The starting design was a nanobody of 123 residues, a single antibody domain that meets its target through three loops, CDR1, CDR2 and CDR3, with help from the framework between them. The target was a YmaF family protein from Heliobacterium mobile, and the sequence shown may be only one of its domains. Residues are numbered sequentially along each chain as shown, not by an antibody scheme.

Target sequence: MSMLHTHRFSFLTNRAKNHRHRMSGFTTYKADVPGHRHVFFGSTTLSLDHVHFFTNVTGPPVRVRGGEHFHRMRGRTSFILGHSHAYNGRSQLDRDLPTIR

Starting design: QVQLVESGGGLVQAGGSLRLSCAASESSLTIHRMGWFRQAPGPEREFVATINSGGDRIYYRNSVKGRFTISRDNAKNTVYLQMNNMKPEDTAVYYCAAQILHDVEEGRGSLYWGQGTQVTVSS

Backbone model:
């Protein structure tokens, strides 16, 4: 039986309207099967007195030496206050079940 | 199909308090983030506050920090905004917003807005 895993992520959006936000959190849990993808969602950090929301699906696993993997995370935030932010980041390497309360 | 219904707006004297509520019409949907925005005459809509489903990631715009408190009741799919020590600059139509996930497996979700509730602070 395959174990379910998650990825932590933390990266900046691209600049829009002369500012950026940080996107951070954990992806949904998925089994480590070929071609798997994770869902990620949340709110950006506060920047210039506002936040954006995001919801998307990662790219497929990108394997590194040693067998661990990450996923590319590309898209746009919600359109709020007359703009949105593009983002093109990546998750951290896979982790078995982080401490969950 | 999904409606957010704000209530609790009205007229208040400066220094007074109001509590806004916003309830989602569908209880079976996954509502992740909820928040409040406001629009005064002339200026663009501005962010006020947001809260995640766990209640542990909360953000406020700087001008309301310490005066306003956002909270939520997940069993009722309702978000609240307690507004204390209100000032004339808080006068606005207050809008509820919610990030609703339609399909967690496919990563599909939408941002929904309420109809707005008027808040007026007299000097």
């Amino acid at each position: 039986m395959s174990m379910l895993h998650t990825h932590r992520f933390s990266f900046l959006t691209n600049r829009a309207k002369n500012h950026r936000h940080r996107m951070s959190g954990f992806t949904t849990y998925k089994a480590d099967v070929p071609g798997h993808r994770h869902v990620f969602f949340g709110s950006t950090t506060l920047s210039l007195d506002h936040v954006h929301f995001f919801t998307n699906v990662t790219g497929p696993p990108v394997r590194v030496r040693g067998g661990e993997h990450f996923h590319r995370m590309r898209g746009r935030t919600s359109f709020i206050l007359g703009h949105s932010h593009a983002y093109n980041g990546r998750s951290q390497l896979d982790r078995d079940l982080p401490t969950i309360r | 199909q999904v409606q957010l219904v704000e209530s609790g707006g009205g007229l208040v004297q400066a220094g007074g308090s109001l509590r806004l509520s916003c309830a989602a019409s569908e209880s079976s949907l996954t509502i992740h983030r909820m928040g409040w925005f406001r629009q005064a005459p002339g200026p663009e809509r501005e962010f006020v506050a947001t809260i995640n489903s766990g209640g542990d990631r909360i953000y406020y715009r700087n001008s309301v920090k310490g005066r306003f408190t956002i909270s939520r009741d997940n069993a009722k799919n309702t978000v609240y905004l307690q507004m204390n020590n209100m000032k004339p600059e808080d006068t606005a139509v207050y809008y509820c917003a919610a990030q609703i996930l339609h399909d967690v497996e496919e990563g599909r979700g939408s941002l929904y807005w309420g109809q707005g509730t008027q808040v007026t602070v007299s000097s």

The nanobody sat across target strands that included Phe41, Ser43 and Phe53 to Val57, and reached into the neighbouring loops. On the binder, His32 and Leu101 packed against target Phe41, while Leu111 covered Phe53 and Ile80. Tyr59 and framework Phe47 lay over the loop around Thr45, Leu46 and Val51. Charge framed this greasy middle: binder Arg61 paired with target Asp49, and binder Glu105 with target Lys30. Every structure and every effect on binding described here is a model's prediction, not a laboratory result. Each trial altered the best design so far, called the template.

The first trial was Gln99Arg, in CDR3. Gln99 packed on target Phe53, and its side chain hydrogen-bonded to the backbone of Phe54. The mutation is predicted to be very harmful, so the template kept Gln99. The model gave no reliable placement for Arg99, so its contacts cannot be read; a longer, charged side chain may simply be a poor substitute for a compact, neutral one here.

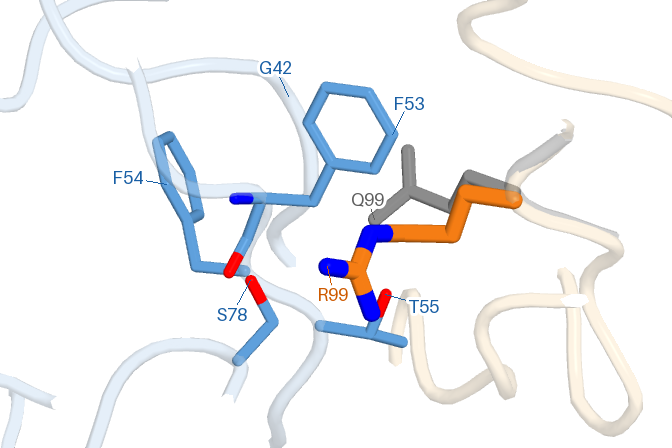
Gln99Arg laid onto the earlier design's pose, near target Gly42, Phe53, Phe54, Thr55 and Ser78, with the old side chain gray, the new one orange and the target's residues blue. Only one of the repeated predictions is pictured each time, with dashes for its possible hydrogen bonds; the text follows the consensus of the predictions, so the two can differ.

The next trial joined Thr50Phe in CDR2 + Val104Trp in CDR3. Thr50 lightly touched target Ser43, Val51 and Phe53, and Val104 grazed Thr28 and Val39. The pair is expected to be a much weaker binder, and the template stayed unchanged. Neither new side chain was placed with confidence. Both are far bulkier than what they replaced, which may be the trouble, but the trial cannot say which one mattered.

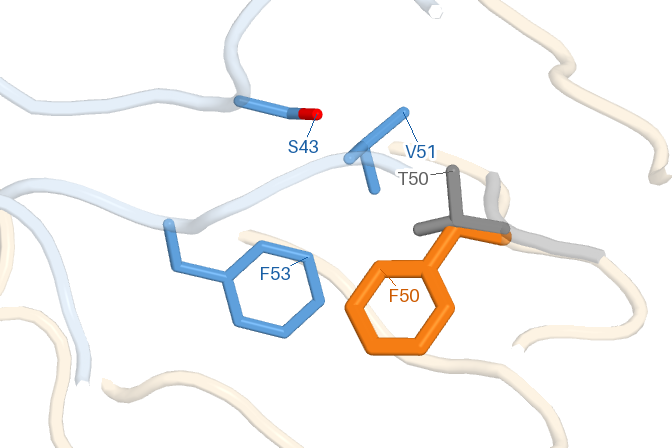
Thr50Phe laid onto the earlier design's pose, near target Ser43, Val51 and Phe53.

Then came Glu106Thr, in CDR3, where Glu106 made only slight contact with target Val39 and Val57. The mutation is predicted to boost binding, and Thr106 entered the template. Thr106 still touched both valines lightly, and Asn56 as well. Elsewhere, Phe37 and Arg45 now packed on target Leu81 and Thr50 on Phe53, although Gln99 lost its hydrogen bond to Phe54. A likely reason is that a smaller, uncharged residue suits a place beside two valines better than a negative charge does.

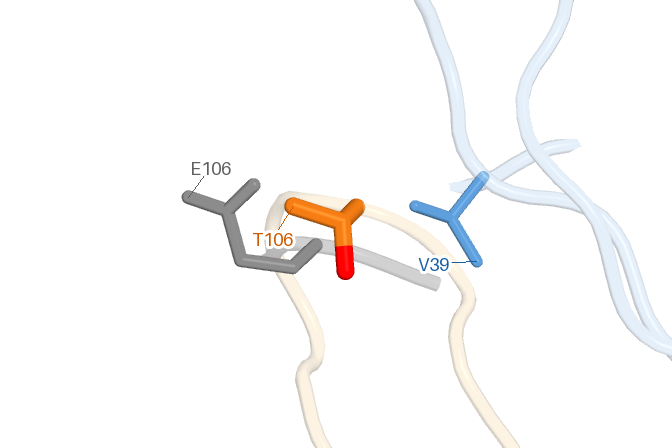
Glu106Thr, near target Val39.

Tyr59His changed a CDR2 residue whose ring packed on target Thr45 and Val51. The predicted effect is negative, so Tyr59 stayed. His59 kept Val51 but lost Thr45, and two neighbours lost packing too: Asn62 on target Asp49 and Leu101 on Phe41. Histidine's smaller, more polar ring probably covers this patch less well.

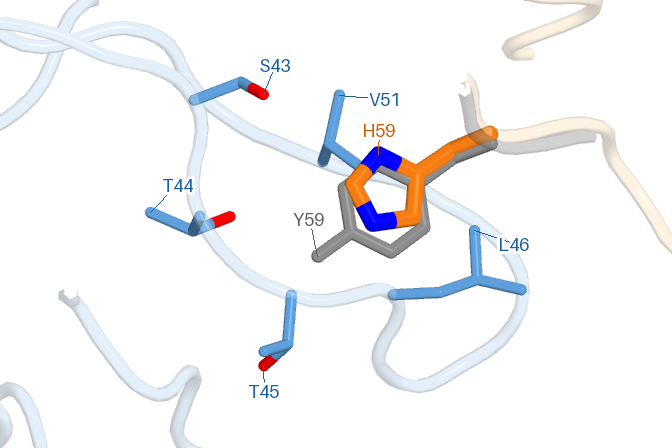
Tyr59His, near target Ser43, Thr44, Thr45, Leu46 and Val51.

Gly107Thr lay further along CDR3, where the backbone of Gly107 hydrogen-bonded to target Thr55. It is predicted to diminish binding greatly, and the template kept glycine. Thr107 packed on target Thr55, Asn56 and Val57, but its backbone hydrogen bond was gone, as was the packing of Phe37 and Arg45 on Leu81 and of Thr50 on Phe53. Glycine has no side chain, so even a modest one may have pushed the loop out of place.

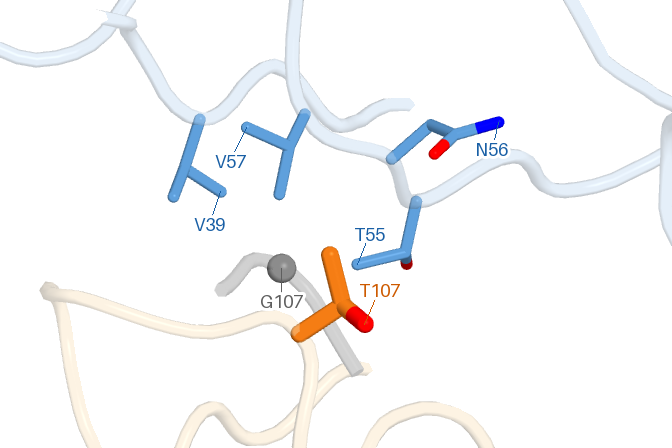
Gly107Thr, near target Val39, Thr55, Asn56 and Val57.

In the Leu111Ile trial, the old residue sat at the end of CDR3, packed on target Phe53 and Ile80. The variant is expected to be a far weaker binder, and Leu111 was retained. Ile111 still met Phe53 but no longer Ile80, and the Leu81 contacts of Phe37 and Arg45 disappeared. The two side chains are equally greasy and equal in size, so shape is the likelier cause.

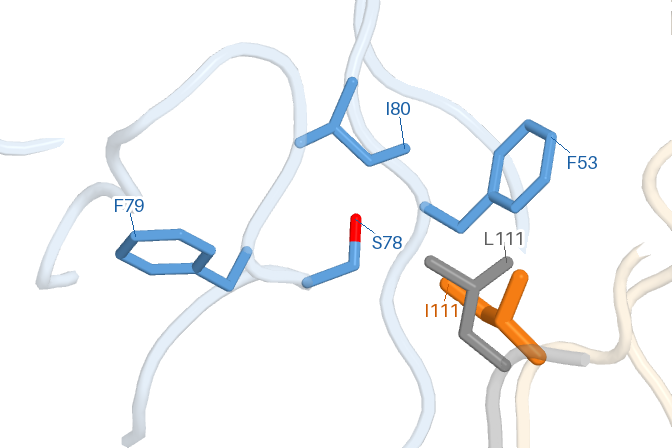
Leu111Ile, near target Phe53, Ser78, Phe79 and Ile80.

Gly107Lys + Leu111Ala touched the same two positions together: the glycine whose backbone bonded to Thr55, and the leucine resting on Phe53 and Ile80. The predicted effect is strongly negative, and neither mutation was carried forward. The model settled on no dependable pose. A long side chain was added at one position and greasy surface removed at the other; either could be to blame.

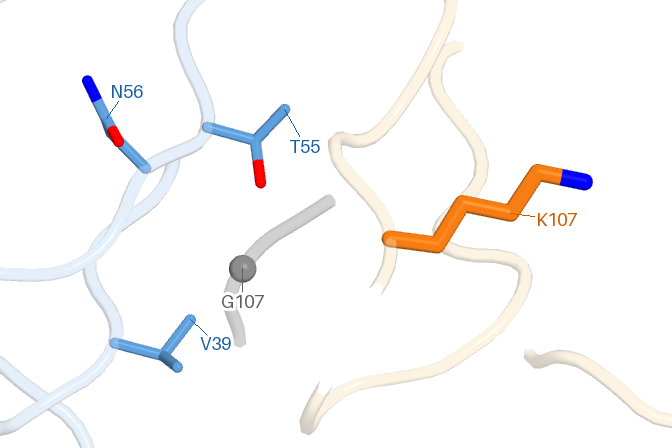
Gly107Lys laid onto the earlier design's pose, near target Val39, Thr55 and Asn56.

Thr106Tyr + Gly109Phe put two aromatic rings into CDR3. Thr106 lightly touched target Val39, Asn56 and Val57, and Gly109 brushed Thr55. Together they are predicted to be very harmful, so the template was left alone. Neither ring's position could be trusted. Crowding is a reasonable guess, though the shares of the two mutations cannot be separated.

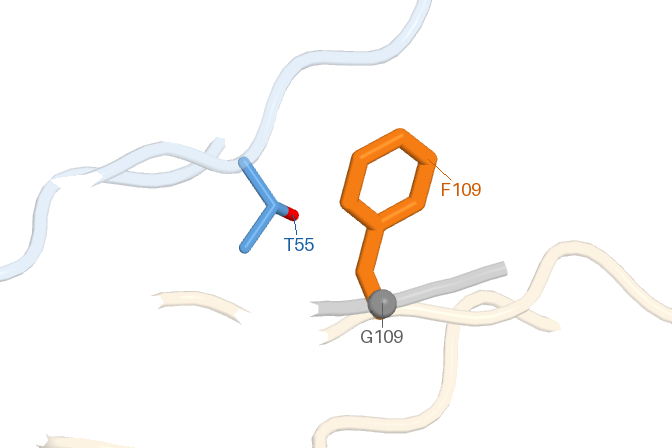
Gly109Phe, near target Thr55.

Arg33Lys was a change in CDR1, where Arg33 packed on target Ser43 and Phe53. It is expected to be a much weaker binder, and Arg33 remained. No confident placement of Lys33 emerged. Since lysine is also positively charged, charge alone evidently did not satisfy this position in the model.

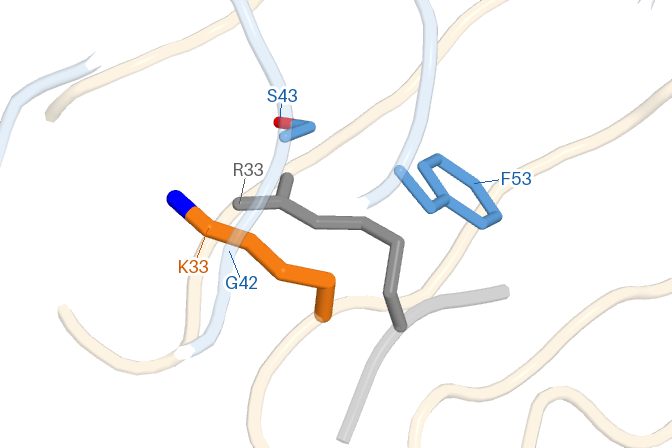
Arg33Lys, near target Gly42, Ser43 and Phe53.

Glu105Asp + Thr106Glu altered adjacent CDR3 residues: Glu105, in a salt bridge with target Lys30, and Thr106, lightly touching Val39, Asn56 and Val57. The pair is predicted to diminish binding greatly, and the template kept both old residues. Asp105 held the salt bridge, while Glu106 grazed only Val57, and Leu101 lost Phe41. Returning a negative charge to position 106 may have hurt, but the shorter acid next door cannot be excluded.

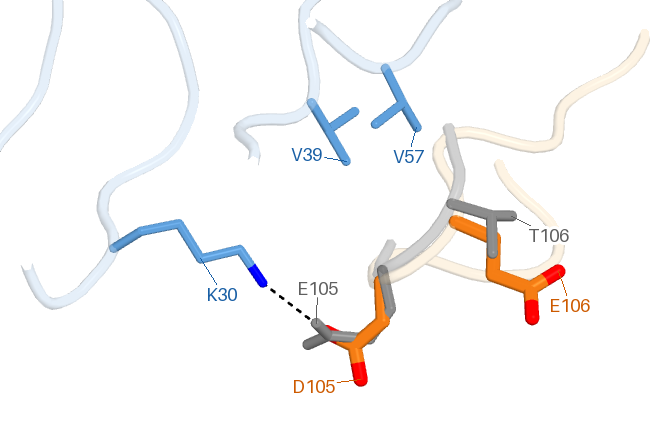
Glu105Asp and Thr106Glu, near target Lys30, Val39 and Val57.

Arg33Asn + Val104Leu combined CDR1 with CDR3. Arg33 packed on target Ser43 and Phe53, and Val104 made slight contact with Val39. The predicted effect is positive, and both mutations joined the template. The side chain of Asn33 hydrogen-bonded to the backbone of target Gly42 while still packing on Phe53; Leu104 touched Val39 as lightly as before, and Gln99 regained its bond to the backbone of Phe54. A short polar side chain seems to fit beside Gly42, but the gain belongs to the pair.

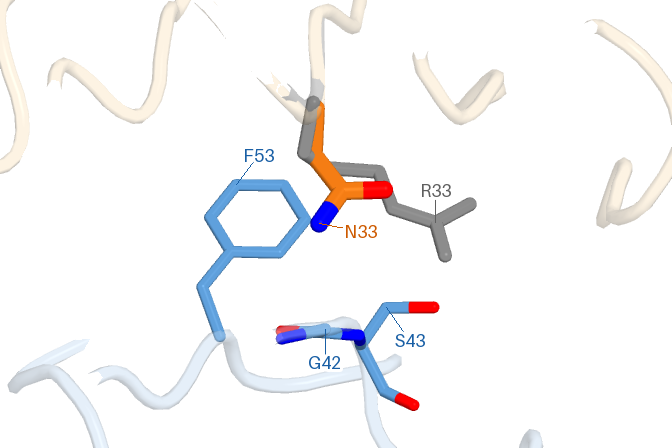
Arg33Asn, near target Gly42, Ser43 and Phe53.

Leu101Ile followed, in CDR3, where Leu101 packed on target Phe41. It is predicted to be helpful, and Ile101 was carried forward. Ile101 packed on both Phe41 and Thr55, and Leu104 now reached Phe41 too, at the cost of Thr50's packing on Val51. The branched, greasy side chain probably fills this spot more fully.

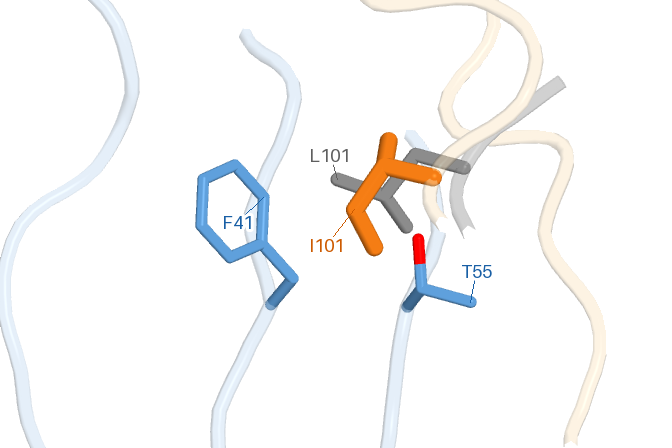
Leu101Ile, near target Phe41 and Thr55.

Ile101Thr + Glu105Asp changed that new isoleucine, packed on Phe41 and Thr55, together with the glutamate paired with Lys30. The double variant is expected to be a weaker binder, so the template held. Thr101 hydrogen-bonded to Thr55 but left Phe41, Leu104 also came off Phe41, and Asp105 only grazed Lys30. Lost greasy cover and a lost salt bridge are both plausible causes, and the trial does not separate them.

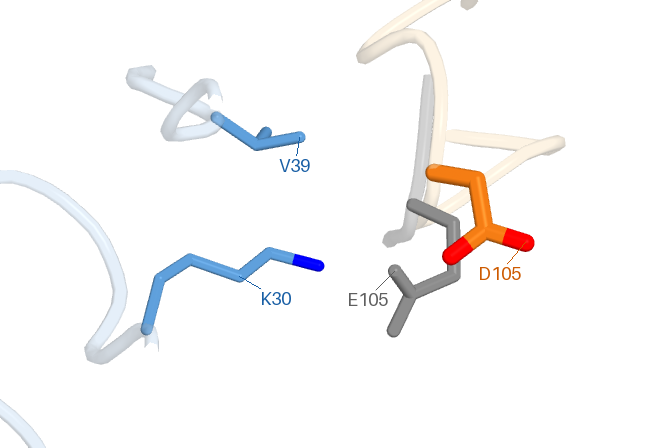
Glu105Asp, near target Lys30 and Val39.

Thr106Ser trimmed the CDR3 residue that lightly touched Val39, Asn56 and Val57. It is predicted to be harmless, with binding about the same, and Thr106 stayed in the template. Ser106 still touched the two valines. Asn33 lost its bond to Gly42 and Gly107 its bond to Thr55, while Gln99 gained one to Thr55; why these shifts balanced out is not clear from the contacts.

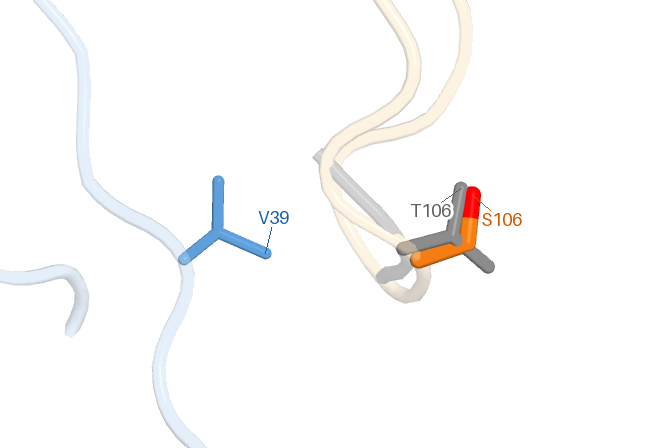
Thr106Ser, near target Val39.

Glu105Ala removed the acid that formed the salt bridge with target Lys30. Little change in binding is predicted, and the template kept Glu105. Ala105 merely grazed Val39. The salt bridge may therefore add little, perhaps because a charged pair at a surface gives up favourable contact with water.

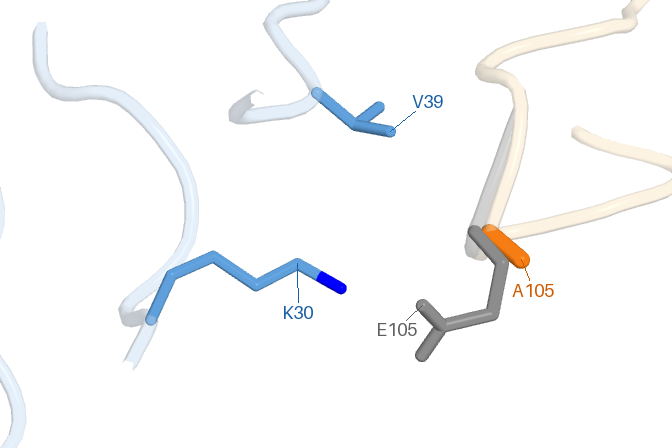
Glu105Ala, near target Lys30 and Val39.

Asn33Tyr returned to CDR1, where Asn33 hydrogen-bonded to the backbone of Gly42 and packed on Phe53. It is predicted to be very harmful, and asparagine stayed. Tyr33 itself gained contacts, packing on Gly42, Ser43 and Phe53 and bonding to the backbone of Ser43. Yet Gln99 lost its bonds to the backbones of Gly42 and Phe54, and Leu104 left Phe41. The bulky ring probably disturbed its neighbours.

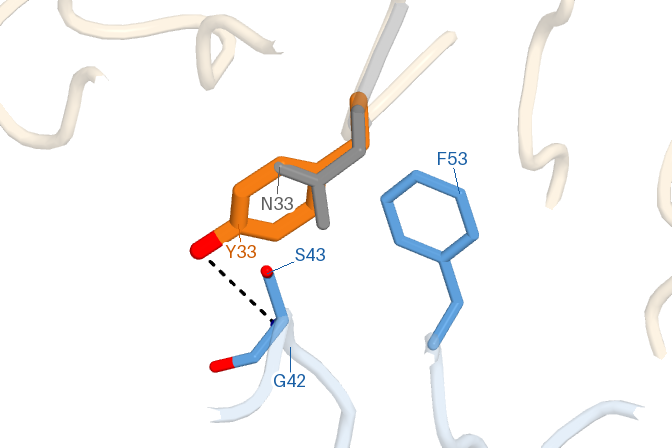
Asn33Tyr, near target Gly42, Ser43 and Phe53.

Gly107Arg again replaced the CDR3 glycine whose backbone bonded to Thr55. The variant is expected to be a far weaker binder, and Gly107 was kept. Arg107 packed on Val57, but the backbone bond vanished, along with Phe37's contact with Leu81 and Leu104's with Phe41. As with threonine, any side chain here seems to cost more than it brings.

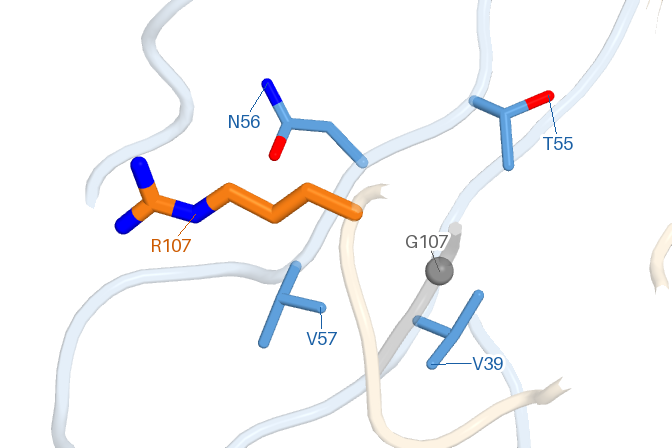
Gly107Arg, near target Val39, Thr55, Asn56 and Val57.

The best design overall was thus the template formed at Leu101Ile, carrying Arg33Asn, Leu101Ile, Val104Leu and Glu106Thr. It is expected to be a much stronger binder than the starting design.

Final design: QVQLVESGGGLVQAGGSLRLSCAASESSLTIHNMGWFRQAPGPEREFVATINSGGDRIYYRNSVKGRFTISRDNAKNTVYLQMNNMKPEDTAVYYCAAQIIHDLETGRGSLYWGQGTQVTVSS

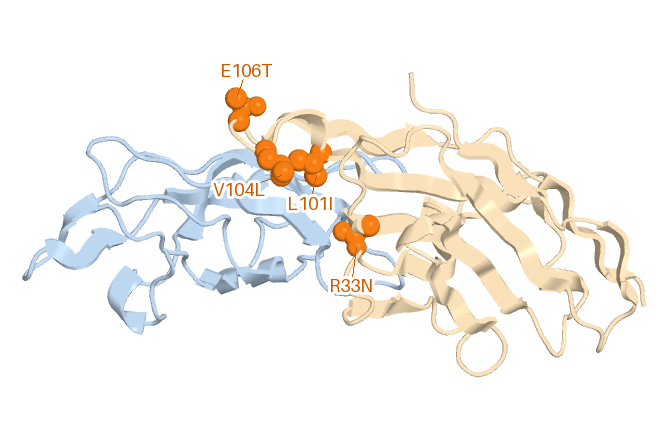
The whole final complex, with the target pale blue, the binder pale orange and the side chains that differ from the start shown as orange spheres.

For this target, the predictions favor a greasy centre with small, exact fittings around it. Binder position 101 wants a branched, greasy residue against target Phe41 and Thr55, and position 111 wants leucine specifically, over Phe53 and Ile80. Tyrosine at 59 covers the Thr45 and Val51 patch better than histidine. Gln99 is best left alone, at least rather than made arginine. Position 107 should stay glycine: threonine and arginine each failed there in the model. Position 106 favors something small and uncharged, threonine or serine, beside Val39 and Val57; the evidence against tyrosine came only from a paired trial. At 33, asparagine looks suitable, though it arrived with Val104Leu, while lysine and tyrosine are to be avoided. The salt bridge from Glu105 to Lys30 appears dispensable. Framework Phe47 and Arg61, which meet Leu46, His50, Val51 and Asp49, were never varied, so their importance is inferred from contacts alone. The broader caution is that added bulk or extra local contacts did not make up for a disturbed neighbourhood.